The target is large ribosomal subunit protein eL18 from unclassified Candidatus Altiarchaeales.

Target sequence: MPRTHEYEDPTRLRLIEELKEAARKNNAKIWRAIAKELSRSRKNRCSVNIWKINRYTSKGDVVVVPGKLLGDGTLDHKVEIAAFRFTESAKKKIEAAGGCVRTIPELVKKNPKGSNVIIMG

Starting nanobody, numbered sequentially along the chain: EVQLVESGGGVVQPGGSLRLSCAASGFDFDLYNMSWVRQAPGKGPEWVSAIISANGRTYYADSVKGRFTISRDNSKNTLYLQMNSLRPEDTALYYCAKDKIVPGGALEAISSQGTLVTVSS

Here is the predicted structure of the unmutated complex.
């Protein structure tokens, strides 16, 4: 066994609680759904590559990834993306396409209701 | 917990039509993008179509544009694919997918059975 204990990242735990509160305060079930995705066991956590963002979005869309955004693929239009983590390759591709990278808490502050936010998991 | 159950497949002549359904349970269906994927005998999976929850935009593979229509009914937790002008090359196992669980690029482990479409004279 490579591990004998499961230890959760404190940043992940704090974000989960912040999202649950934001969902309640704003009557916004999207943040509760994101919190649930972040709570999954390590083996079931989401990872999304850039090609999937490119396939399912259009210029100017706002996306939340409740997990890690990986850099495989190309991005040919600007998008605003919040994720729990980004690889450096993913950040560069988003910025090169004219988009922007945010933390999930930053997205919640900007859009508390989560209106028109696309979950990409 | 997540369950996706496809139906509506069958045997049809070229030029015919079929309507596929995907009954979803175990998650907040209205929050998630949904897609159709197909796998022809002896081939890898091919993405067919997607519908975005946040804005209702639809996306299609070039091979099906103008012939297939994806739609959803959030009140019934059901995804649909209307397939018109069917061709022998549309013969495949069709399955729906919740667009959050699996990394892109590889064949995903699919817990659903799919629904078989055979286009043959």

All structures and effects on binding here are computed, not measured, and reflect how a predictive model judges the interface.

The first variant changes the binder from N to E at position 33 and K to R at position 100, and is predicted to be severely damaging. In the starting design, N33 hydrogen-bonds to the backbone of target I119, while K100 sits near the like charge of target R40. The variant cannot be placed reliably on the target, so its contacts are unknown, and the start remains the running best.

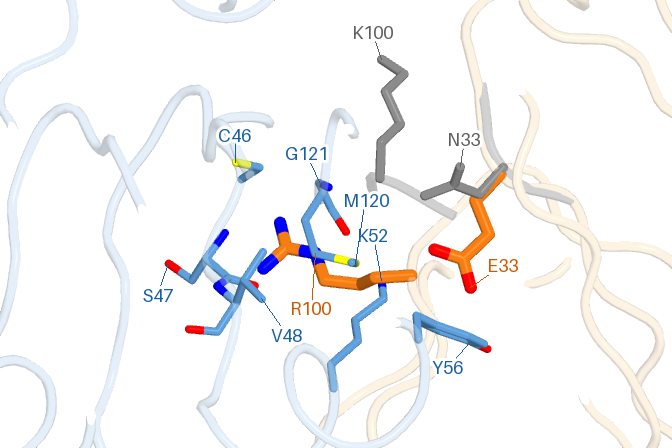
N to E at 33 and K to R at 100, overlaid on the earlier pose near target K52, Y56 and M120, with old side chains gray, new ones orange and target residues blue. The close-ups each come from a single predicted structure, whose polar contacts are dashed; the description keeps to bonds found in a majority of the models.

Substituting L to Q at position 31 and Y to L at position 59 is also predicted to be very damaging. Binder L31 rests against target K29 and I30, and Y59 lies against target Y56 while hydrogen-bonding to S58. No dependable pose emerges, perhaps because two packing sites are disturbed at once.

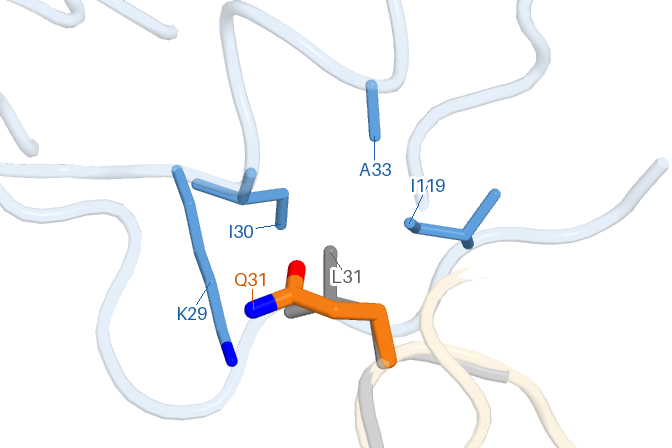
L to Q at 31, overlaid on the earlier pose beside target K29, I30, A33 and I119.

G to E at position 104 is predicted to be advantageous. The glycine has no consistent partner, whereas the glutamate grazes target W51; elsewhere, binder W47 loses its packing against target R55. These contacts hardly explain the gain. E104 is carried forward in the new running best.

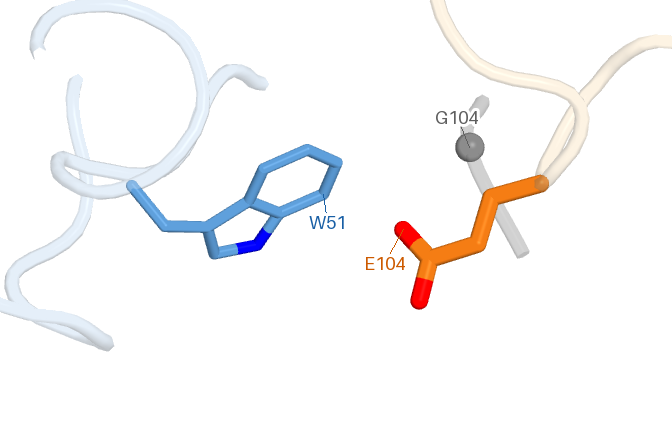
G to E at 104 beside target W51, with the old binder overlaid on the new pose.

Combining D to E at position 28 with Y to V at position 59 is predicted to be damaging. The longer acid turns a glancing contact with target K29 into a salt bridge, but the valine gives up the packing against target Y56 and only brushes R55. The lost ring may outweigh the added bridge.

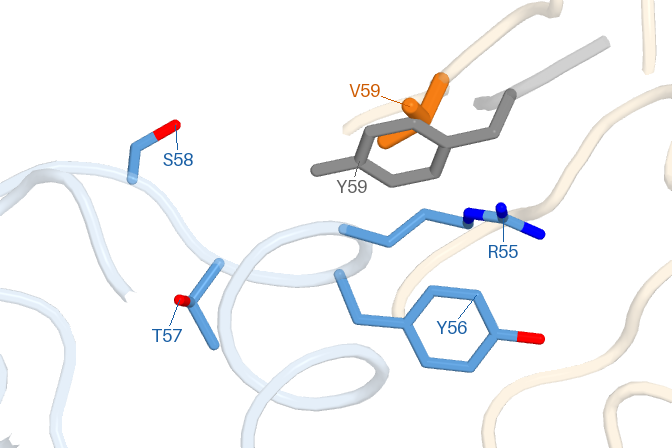
Y to V at 59, with target R55, Y56, T57 and S58.

I to F at position 101 is predicted to be tolerated, with essentially no change. The isoleucine already packs against target Y56, and the ring extends that contact to K52 and M120, while binder W47 regains target R55. The extra contact brings no evident benefit, and the running best keeps I101.

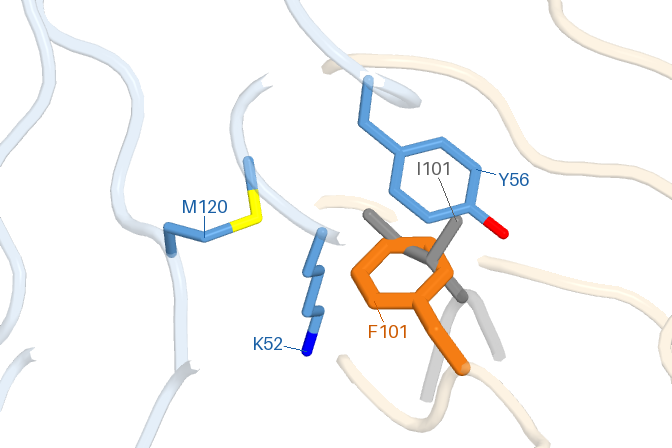
I to F at 101, with target K52, Y56 and M120.

For N to V at position 33 with R to Y at position 57, the prediction is severely damaging. Valine has no side-chain group to hydrogen-bond with the target I119 backbone. The tyrosine leans on target S58 but loses the arginine's hydrogen bond to it and the salt bridge to target D61. Binder Y32 gains packing on target I119 and binder N55 a hydrogen bond to target D61, apparently too little to compensate.

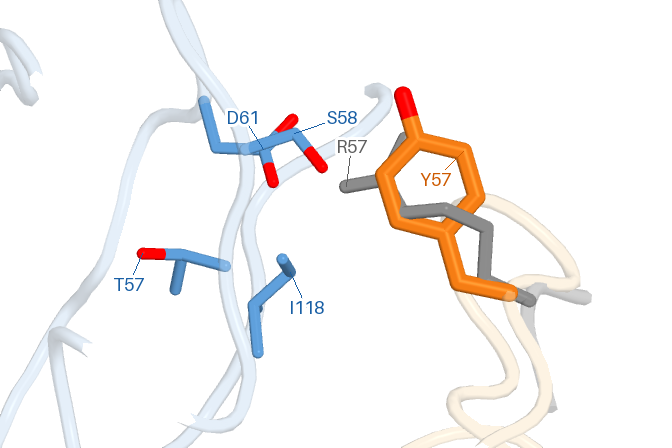
R to Y at 57, with target T57, S58, D61 and I118.

A variant with Y to D at position 32 and I to M at position 52 is predicted to be highly damaging. Binder Y32 hydrogen-bonds to target E37, whereas the short aspartate, which shares that glutamate's charge, finds no lasting contact. The methionine packs against target Y56 instead of I118. Either change could be responsible.

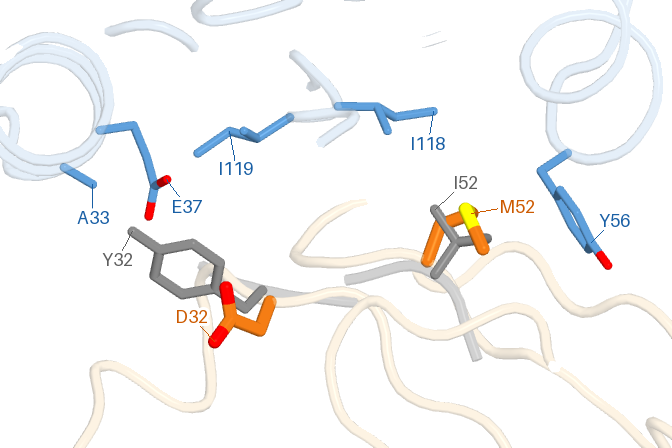
Y to D at 32 and I to M at 52, with target A33, E37, Y56, I118 and I119.

N to D at position 33 and R to K at position 57 are together predicted to be very damaging. The complex is too uncertain to read new contacts from. Chemically, aspartate lacks the amide donor that N33 may offer the target I119 backbone, and lysine may be less able than arginine to engage target S58 and D61 at once.

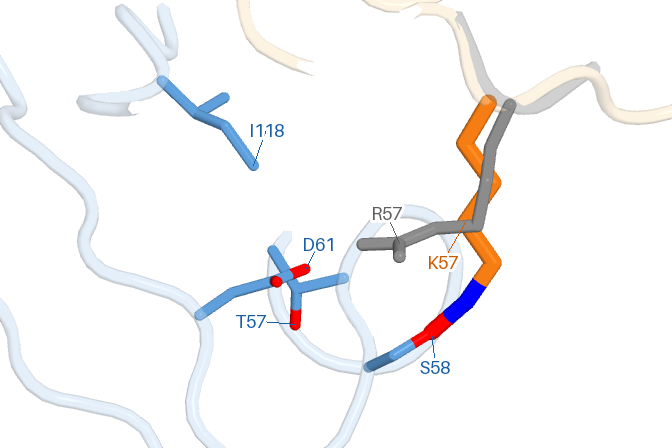
R to K at 57, with target T57, S58, D61 and I118.

On its own, R to D at position 57 is predicted to be damaging. The hydrogen bond to target S58 disappears, and the salt bridge with target D61 becomes a meeting of two negative charges. Binder Y32 picks up packing on target I119, but this single substitution suggests that the arginine's polar contacts matter more.

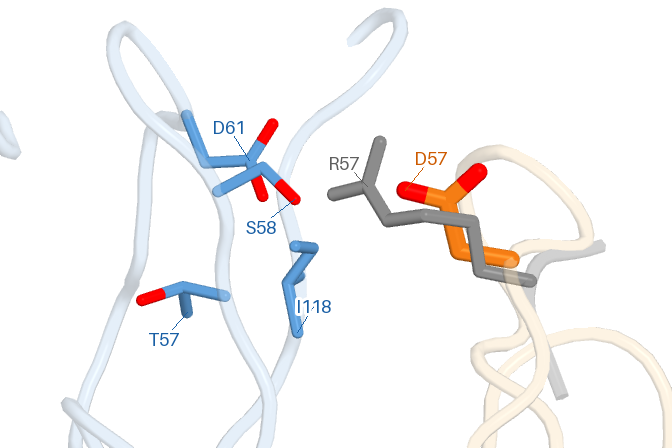
R to D at 57, with target T57, S58, D61 and I118.

Changing L to Y at position 31 and V to M at position 102 is predicted to be severely damaging. The tyrosine still lies against target K29 and I30, and residue 102 merely shifts a faint contact from target W51 to Y56. Binder W47 regains target R55, but binder D30 loses its salt bridge with target K29. Added bulk may be unwelcome, though the contacts only partly account for so large an effect.

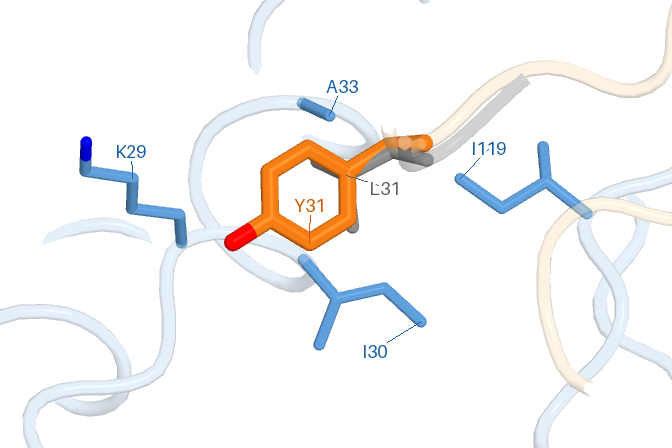
L to Y at 31, with target K29, I30, A33 and I119.

With D to Y at position 30 and L to D at position 31, the predicted effect is again highly damaging. No trustworthy pose is found. The pair removes the acid that bridges to target K29 and puts a charge where leucine covered target K29 and I30, plausibly a poor match for that nonpolar contact.

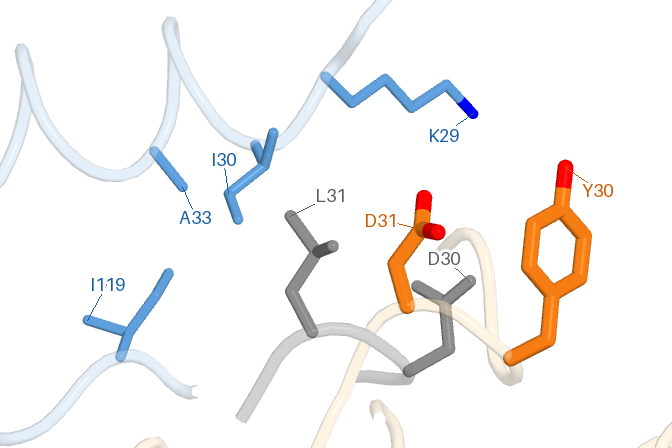
D to Y at 30 and L to D at 31, with target K29, I30, A33 and I119.

Y to F at position 32 with V to G at position 102 is predicted to be advantageous. Without its hydroxyl, the ring trades the hydrogen bond to target E37 for packing against A33, E37 and I119, which suggests that this patch suits a nonpolar aromatic. Residue 102 goes from brushing target W51 to brushing Y56, and binder E104 now settles against target W51. Their shares cannot be separated, and both substitutions enter the running best.

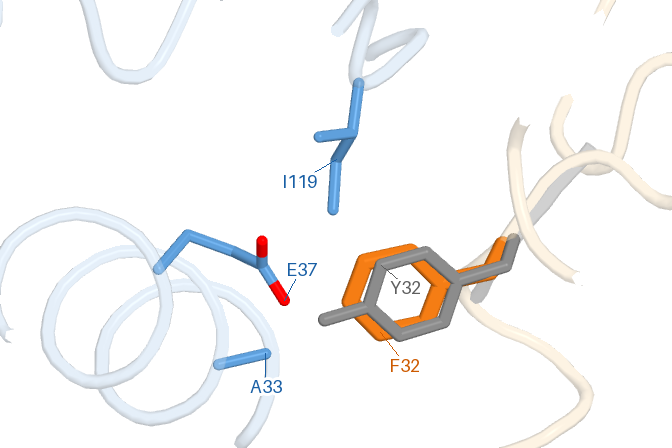
Y to F at 32, with target A33, E37 and I119.

The pairing of S to A at position 53 and L to E at position 107 is likewise predicted to be advantageous. Neither position holds a persistent contact with the target before or after, so the contacts offer no explanation. Both are carried forward.

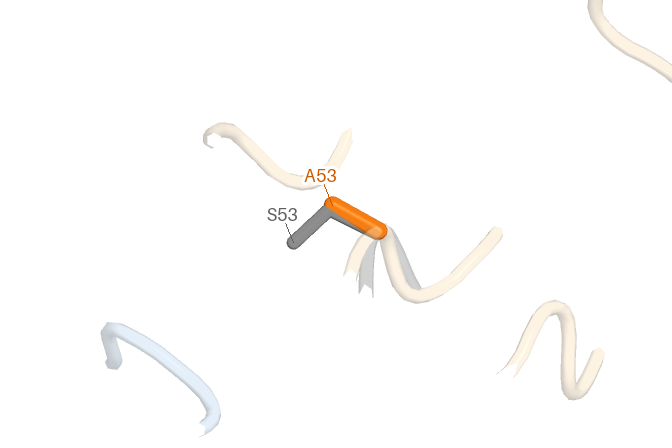
S to A at 53, with no target residue near enough to show.

Substituting G to A at position 102 and G to D at position 105 is predicted to be advantageous. Where glycine only skimmed target Y56, A102 nestles against W51, K52 and Y56, and the previously unengaged position 105 forms a salt bridge with target K52. Backbone hydrogen bonds also appear from binder G26 to target K36 and from binder D99 to target K52, although binder K98 now approaches the like charge of target R40. Replacing two glycines may also steady the loop. This variant becomes the running best.

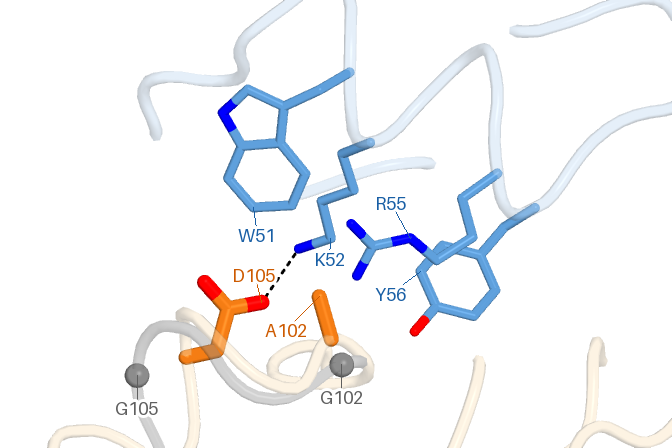
G to A at 102 and G to D at 105, with target W51, K52, R55 and Y56.

For N to Y at position 33 with E to L at position 104, the prediction is severely damaging. The tyrosine hydrogen-bonds to target K52 and packs against K52 and M120, but abandons the I119 backbone. The leucine keeps neither the glutamate's packing on target W51 nor the salt bridge it by now makes with target R55. Binder W47 gains packing on target R55 and Y56, while binder G26 and I101 lose backbone hydrogen bonds and A102 loses its packing on target Y56.

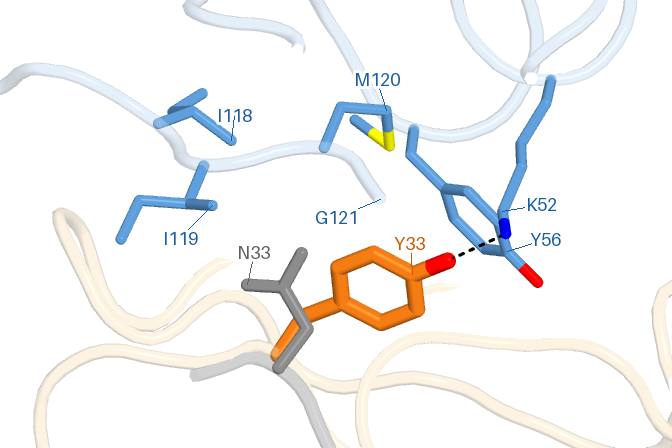
N to Y at 33, with target K52, Y56, I119 and M120.

L to N at position 31 and E to W at position 104 are jointly predicted to be very damaging. The asparagine retains target I30 but no longer covers K29. The tryptophan packs against target W51 and K52 but cannot form the salt bridge to R55. Either loss could contribute, and the running best stands.

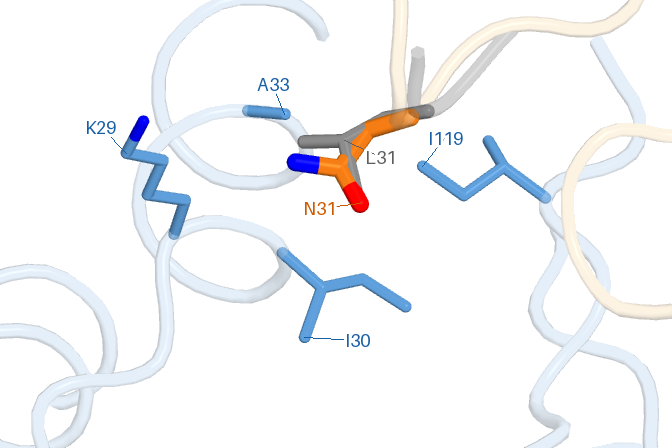
L to N at 31, with target K29, I30, A33 and I119.

The best design overall carries F32, A53, A102, E104, D105 and E107. Its interface is modelled with confidence, and it is predicted to be a large improvement on the start.

Final sequence: EVQLVESGGGVVQPGGSLRLSCAASGFDFDLFNMSWVRQAPGKGPEWVSAIIAANGRTYYADSVKGRFTISRDNSKNTLYLQMNSLRPEDTALYYCAKDKIAPEDAEEAISSQGTLVTVSS

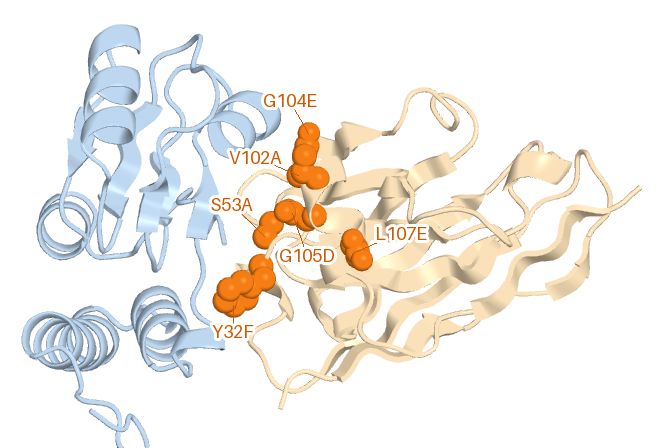
The whole final complex, with the target pale blue, the binder pale orange and side chains that differ from the start as orange spheres.

Along the target helix from K29 to E37, the predictions favor nonpolar packing flanked by complementary charges. Binder L31 covers target K29 and I30, binder F32 covers target A33, E37 and nearby I119, and binder D30 and K98 pair with target K29 and E37, respectively. Near the target's C terminus, they favor keeping binder N33 for its hydrogen bond to the I119 backbone, with binder I52 and A54 against target I118. Binder R57 suits target S58 and D61, and the ring of binder Y59 suits target Y56.

Around target W51, K52, R55 and Y56, the favored binder loop has a hydrophobic residue at 101, either isoleucine or phenylalanine, a small alanine at 102, and acids at 104 and 105 to meet the two positive charges. The predictions argue against an acid at binder position 57. They also caution against replacing binder L31, N33, Y59 or E104, although that evidence comes from paired substitutions, and they give no reason to add bulk merely to touch more of the target.